# Designing a minibinder against an HPt domain

A single histidine sits on the helical face targeted here, among serines, leucines and charged side chains. The target is an HPt domain-containing protein from Gammaproteobacteria, and the sequence may be just one domain of it.

Target sequence: MIDKQKFQEIKEIMGDGFDDFIKLFLQELQADIDILQHTADFDIIHLKAHSQKSSCLLMGAIELADIFLHIEQLAKDKKNVVKLIDKLPVLLKKISQIL

Starting binder, 78 residues: GRAEAKRMFESLVAEAMKARGPEDRRRIARETLPMAEALIRYLESLGSGTRLDPSDVPFATDFLFRLPFRTARRKLAQ

Every structure and outcome below is computed, and none has been checked in the lab.

The binder's first two helices meet the target around Glu9 and Ile13, while its third runs from the target's His50 to Asp16. Each round mutates the current lead, the best binder so far, and is compared with it.

## Round 1: Y42R+L43R+G47R

Would Y42R+L43R+G47R be a gain or a loss for predicted binding?

Result: A large loss. In the lead, binder Tyr42 hydrogen-bonds to target Glu9 and rests on Ile13, binder Leu43 covers target Leu58, and binder Gly47 grazes the surface. The variant has no reliable pose, perhaps because the arginines crowd positive charge near target Lys6 and a nonpolar patch.

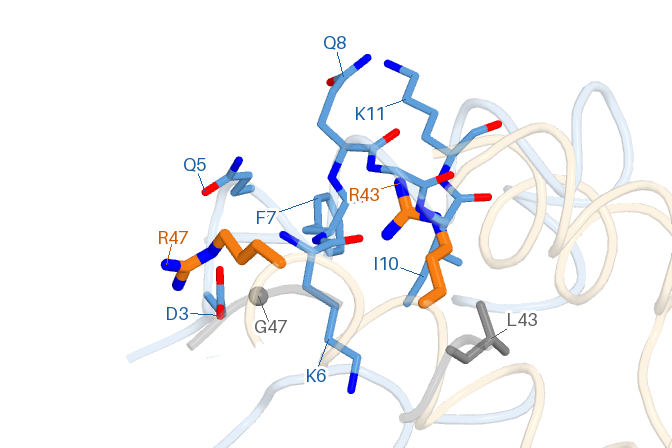
L43R and G47R overlaid on the earlier pose near target Lys6, Glu9 and Ile10, with old side chains gray, new ones orange and target residues blue. Each close-up shows one of several predicted models, with close polar atoms joined by dashes; a bond that most other predictions lack is treated as absent in the text.

## Round 2: K6F+L52V+A60F

Does K6F+L52V+A60F do anything to predicted binding?

Result: Yes, it weakens it sharply. Binder Lys6 normally lies against target Ile13, and binder Leu52 against target Ser54 and Leu57. The model cannot place the variant with confidence. One possibility is that a phenyl ring overfills the space between binder Ala60 and target Leu58.

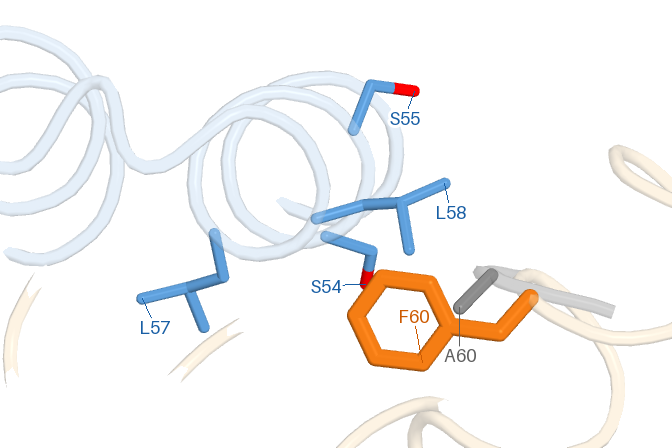
A60F beside target Ser54, Leu57 and Leu58.

## Round 3: L52F+S55G

After L52F+S55G, how well is the binder expected to bind?

Result: Probably better than before. Binder Phe52 keeps the leucine's contact with target Leu57, while binder Gly55 gives up the serine's hydrogen bonds to target His50. Nearby, binder Arg51 gains packing on target Leu57 and a salt bridge to Asp66, and binder Asp53 pairs with target Lys53. A loop rearrangement may explain the gain. Both mutations join the lead.

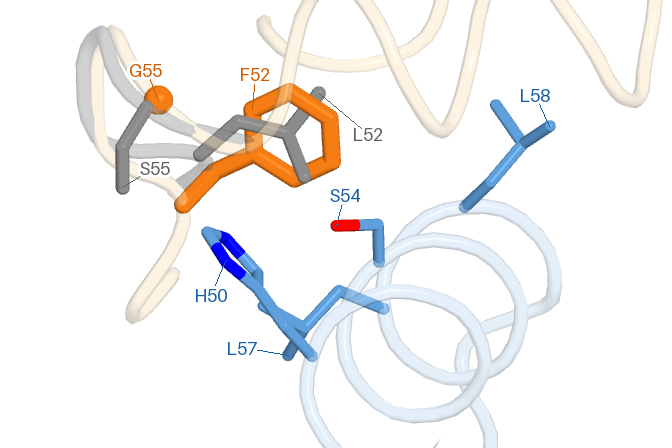
L52F and S55G near target His50, Ser54 and Leu57.

## Round 4: F59H+F63D

Is F59H+F63D worth synthesizing for tighter binding?

Result: No, it is predicted to bind far worse. Binder Phe59 sits on target Leu47, His50 and Ser51, and binder Phe63 nestles among target Phe21, Leu24, Phe25 and Leu58. No dependable complex emerges. Burying aspartate in that greasy patch, close to target Glu28, is likely costly.

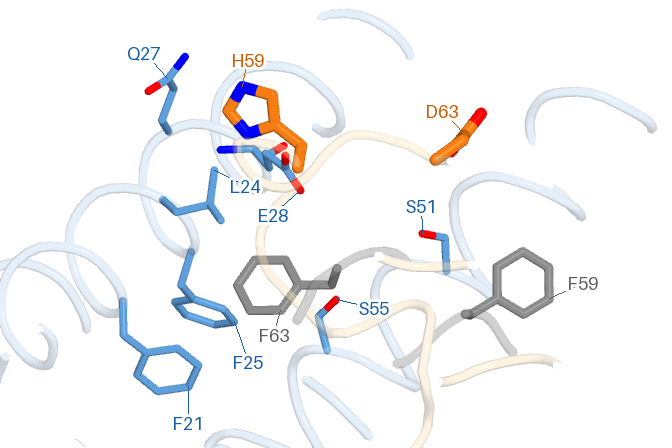
F63D and F59H overlaid on the earlier pose near target Phe21, Phe25, Glu28 and Ser51.

## Round 5: F9L+K75E

Would F9L+K75E help or hurt predicted binding?

Result: It hurts badly. Binder Phe9 covers target Met14 and Gly17, and binder Lys75 forms a salt bridge with target Asp16. The variant's placement is uncertain. Leucine offers less surface, and glutamate would plausibly turn attraction into repulsion. The current lead stands.

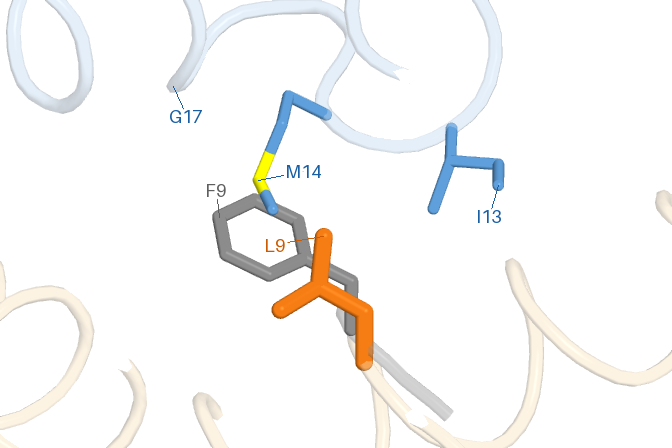
F9L beside target Ile13, Met14 and Gly17.

## Round 6: K6R+A60I

Does K6R+A60I change predicted binding at all?

Result: Yes, it weakens it greatly. Binder Arg6 trades packing on target Ile13 for a hydrogen bond to the Glu12 backbone. Binder Ile60 presses on target Ser54 and Leu58, which alanine only brushed. Meanwhile, binder Ile40 leaves target Leu58 and binder Leu43 loses its backbone hydrogen bond to target Lys6. The contacts do not clearly explain so large a drop.

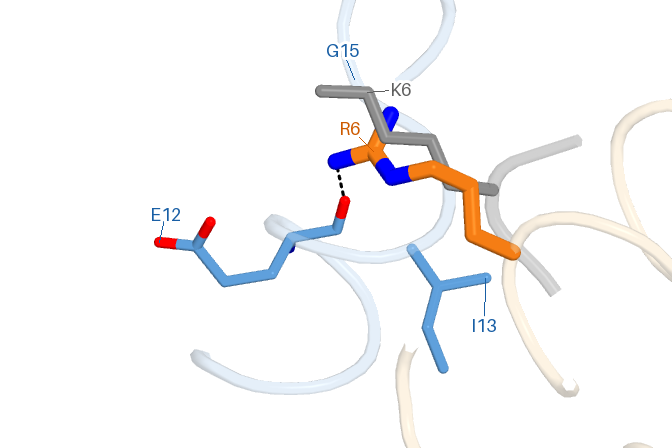
K6R beside target Glu12, Ile13 and Gly15.

## Round 7: R66Q+R74S

With R66Q+R74S, how does predicted binding fare?

Result: Probably much worse than before. Binder Gln66 loses the arginine's salt bridge to target Glu28 and only skims Leu24. Binder Ser74 makes no lasting contact, where arginine engaged both target Asp16 and Asp20. This acidic stretch appears to favor long, positive side chains.

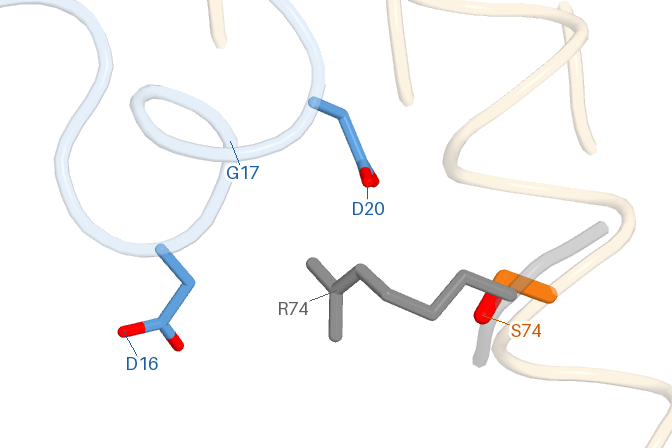
R74S near target Asp16, Gly17 and Asp20.

## Round 8: R27T+S48D+A60V

Is R27T+S48D+A60V worth making if tighter binding is the goal?

Result: Yes, likely worth it, as predicted binding improves. Binder Asp48 adds a salt bridge to target Lys6, despite the like charge of target Asp3 nearby. Binder Val60 settles onto target Leu58, which alanine scarcely reached. Binder position 27 stays off the interface. Credit cannot be divided among them, and all three carry forward.

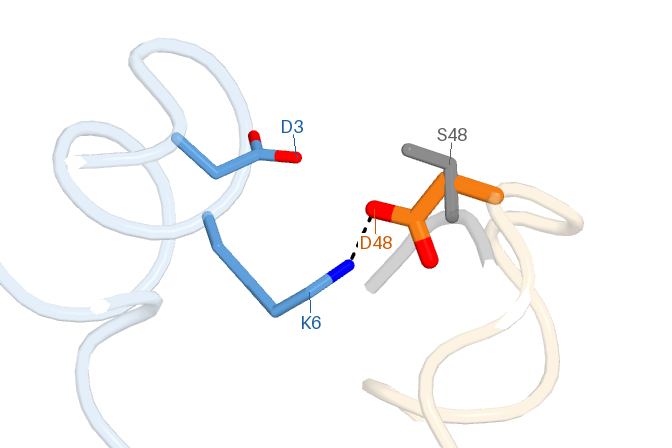
S48D beside target Asp3 and Lys6.

## Round 9: F9M+D53E+L67A

Is F9M+D53E+L67A a predicted gain or a loss?

Result: A heavy loss. Binder Met9 keeps target Met14 and swaps Gly17 for Ile13, and binder Glu53 preserves the salt bridge to target Lys53. Binder Ala67 retains only target Phe21, where leucine also reached Met14 and Asp20. That lost packing is a plausible cause.

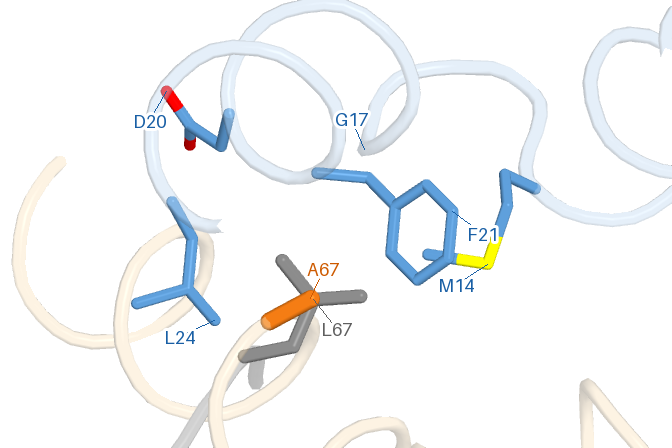
L67A among target Met14, Asp20, Phe21 and Leu24.

## Round 10: L43A+L46I

Does L43A+L46I have any effect on predicted binding?

Result: Yes, it weakens it severely. Binder Leu43 spans target Lys6, Ile10 and Leu58, whereas binder Leu46 only brushes target Gln5 and Glu9. The variant finds no convincing fit. Alanine may be too short to bridge the target's helices.

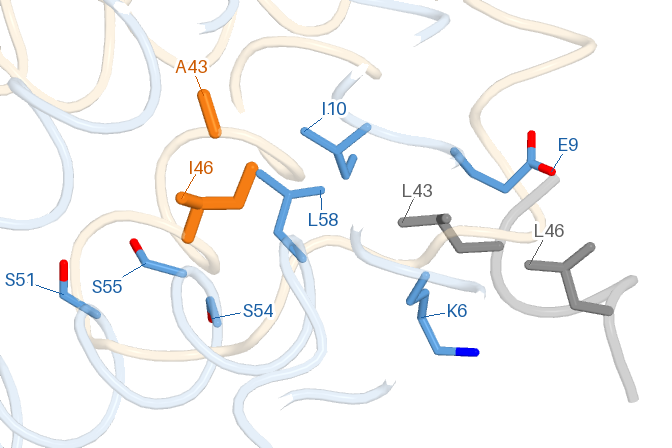
L43A and L46I overlaid on the earlier pose near target Lys6, Ile10 and Leu58.

## Round 11: L43M+D48W+F52G

After L43M+D48W+F52G, how well should the binder hold on?

Result: Probably far less well, and the model settles on no clear pose. Methionine keeps binder position 43 nonpolar, but tryptophan cannot form Asp48's salt bridge to target Lys6. Glycine removes the binder ring that covered target Leu57 and Leu58. Any of these could contribute.

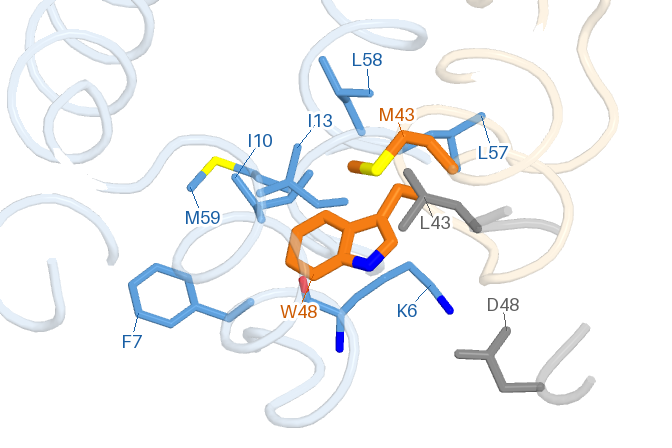
D48W and L43M overlaid on the earlier pose near target Lys6, Ile10 and Leu58.

## Round 12: L46Q+F59Q

Does L46Q+F59Q merit synthesis as a tighter binder?

Result: No, it probably binds much worse. The modelled complex is unreliable. Binder Leu46 has little target contact to lose, so suspicion falls on replacing binder Phe59. A flexible amide seems a poor substitute for a ring against target Leu47, His50 and Ser51.

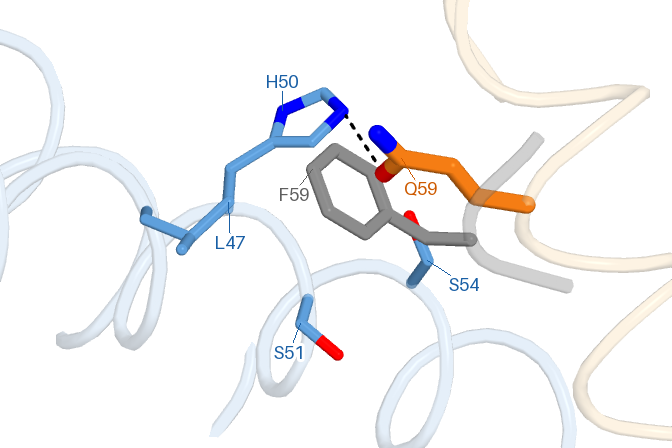
F59Q beside target Leu47, His50 and Ser51.

## Round 13: F59Q+L64K+R74H

Would predicted binding gain or lose from F59Q+L64K+R74H?

Result: It loses heavily, with no trustworthy pose. The binder again gives up its ring against target His50. Binder Lys64 brings charge to a spot bordering target Met14 and Leu58, and binder His74 is unlikely to replace arginine's salt bridges to target Asp16 and Asp20.

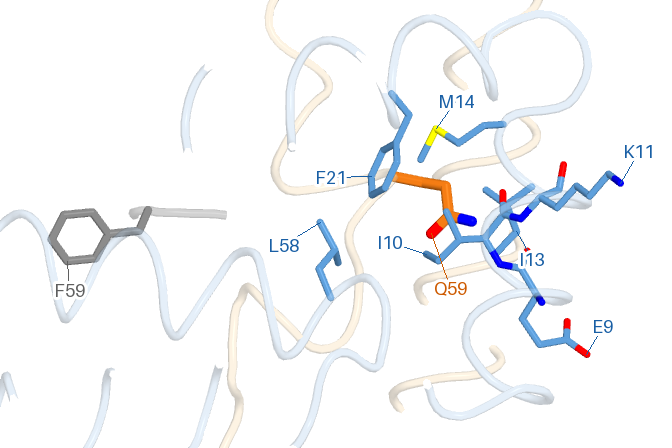
F59Q overlaid on the earlier pose, with target Ile10, Met14, Phe21 and Leu58 drawn.

## Round 14: R2K+A5R+K6M

Does R2K+A5R+K6M affect predicted binding?

Result: Yes, it weakens it drastically. All three original binder residues lean on target Ile13. Binder Arg2 also pairs with target Glu9, and binder Lys6 hydrogen-bonds to the target's Glu12 backbone. The variant cannot be positioned reliably. Methionine lacks lysine's amine, and arginine may not fit where alanine did.

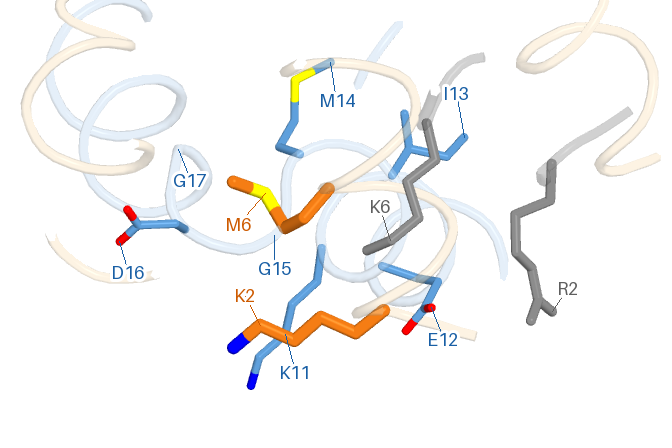
R2K and K6M overlaid on the earlier pose near target Glu12, Ile13 and Met14.

## Round 15: F9L+D56N+F59I

How strong is predicted binding after F9L+D56N+F59I?

Result: Probably much weaker than before. Binder Asp56 hydrogen-bonds to target His50 and Ser54 and forms a salt bridge with target Lys53, which neutral asparagine cannot do. The binder also loses its rings at target Met14 and His50. No credible pose remains, hinting that nonpolar character alone may not suffice.

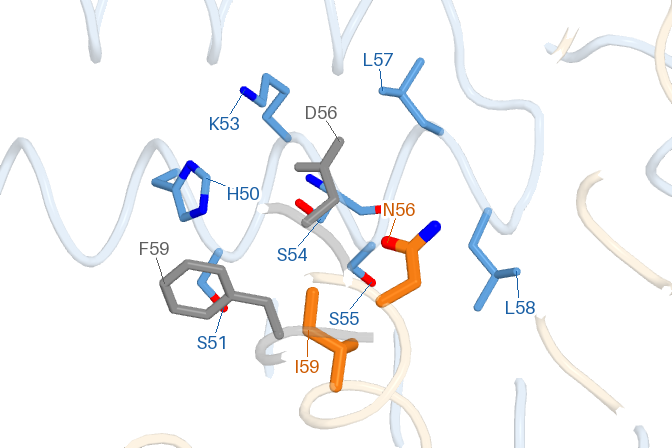
F59I and D56N near target His50, Lys53 and Ser54.

## Round 16: D48S+D53E

Is D48S+D53E worth synthesizing to tighten binding?

Result: Probably not, since predicted binding looks unchanged. Binder Ser48 drops both the salt bridge to target Lys6 and the like-charge encounter with Asp3, effects that may cancel. Binder Glu53 still pairs with target Lys53. These loop positions seem forgiving, and the current lead stays.

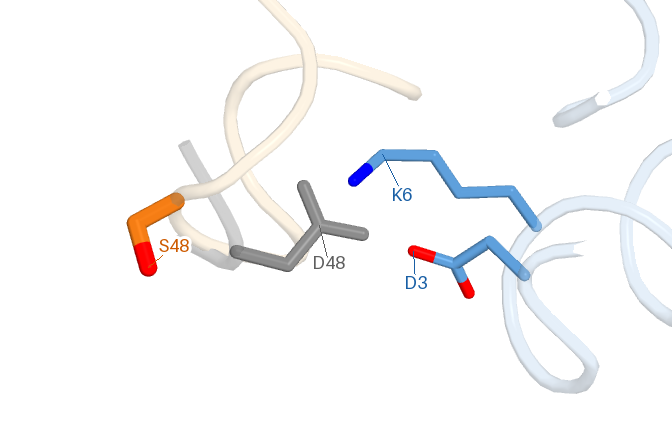
D48S beside target Asp3 and Lys6.

## Round 17: R2E+D56Y+L64E

Would R2E+D56Y+L64E be a predicted gain or a loss?

Result: A steep loss, leaving the binder without a well-defined position. Binder Glu2 would likely repel target Glu9, arginine's former partner. Tyrosine replaces the compact binder aspartate that linked target His50, Lys53 and Ser54, and binder Glu64 puts charge near target Met14 and Leu58.

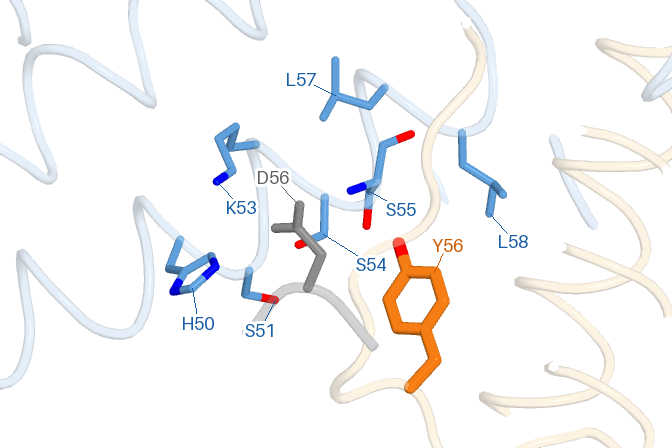
D56Y overlaid on the earlier pose near target His50, Lys53 and Ser54.

## Round 18: S11N+P68V

Does S11N+P68V do anything to predicted binding?

Result: Yes, it strengthens it. Neither binder position makes lasting contact with the target, before or after. Elsewhere, binder Leu46 gains packing on target Gln5, and binder Arg70 shifts from target Leu24 to Asp20. The contacts offer little explanation, though removing a proline may steady the binder's third helix. Both mutations are kept.

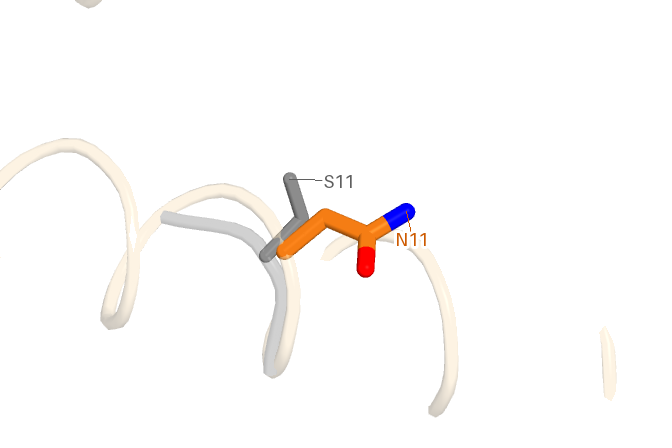
S11N, with no target residue close enough to draw.

## Round 19: L39F+F52L

After L39F+F52L, how well is the binder predicted to bind?

Result: Probably far less well. Binder Phe39 keeps target Leu58 but contacts Ile13 in place of Ile10, and binder Leu52 still touches target Leu57. Binder Arg2 and Ala5 lose target Ile13, and Arg2's salt bridge to target Glu9 breaks. The larger ring may displace the binder's first helix, though the loop change could also matter.

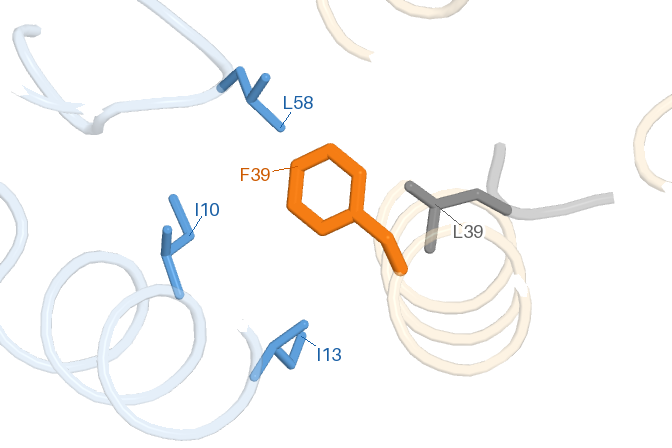
L39F near target Ile10, Ile13 and Leu58, with the old binder overlaid on the new pose.

## What this target wants

The best design comes from round 18 and carries S11N+R27T+S48D+L52F+S55G+A60V+P68V. Its interface is modelled with confidence, and it is predicted to bind far better than the start.

Final sequence: GRAEAKRMFENLVAEAMKARGPEDRRTIARETLPMAEALIRYLESLGDGTRFDPGDVPFVTDFLFRLVFRTARRKLAQ

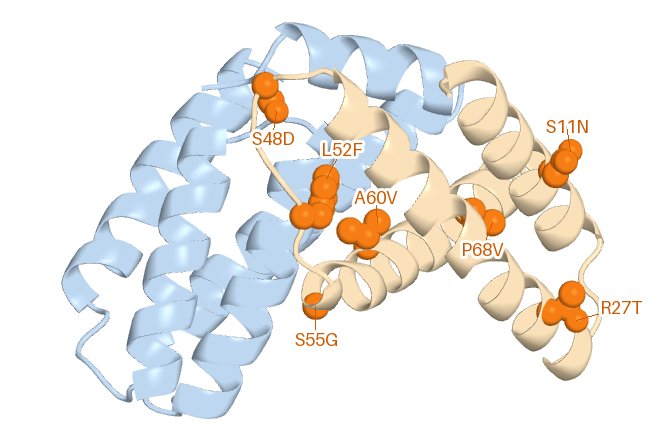
The final complex, with the target pale blue, the binder pale orange and side chains that differ from the start as orange spheres.

Because mutations came in groups, each position's role is an inference. The predictions favor a nonpolar center with aromatic rings: binder Phe59 against target His50, Phe63 among target Phe21, Leu24 and Phe25, Phe9 on target Met14, and Phe52 on target Leu57. They favor medium-sized aliphatic side chains around these, with binder Leu39, Leu43 and Val60 on target Leu58, and Leu67 on target Phe21. Binder Ala5, Lys6 and Tyr42 cover target Ile13.

At the edges, they favor matched charges. Binder Arg2, Arg66, Arg74 and Lys75 meet the target's acidic residues, while binder Asp56 and an acid at position 53 meet target Lys53. Binder position 48 appears to accept serine or aspartate.

The models argue against putting charge into the nonpolar center, trimming its rings and leucines, and removing or reversing the positive charges. They also advise caution with anything bulkier than leucine at binder position 39 or valine at position 60.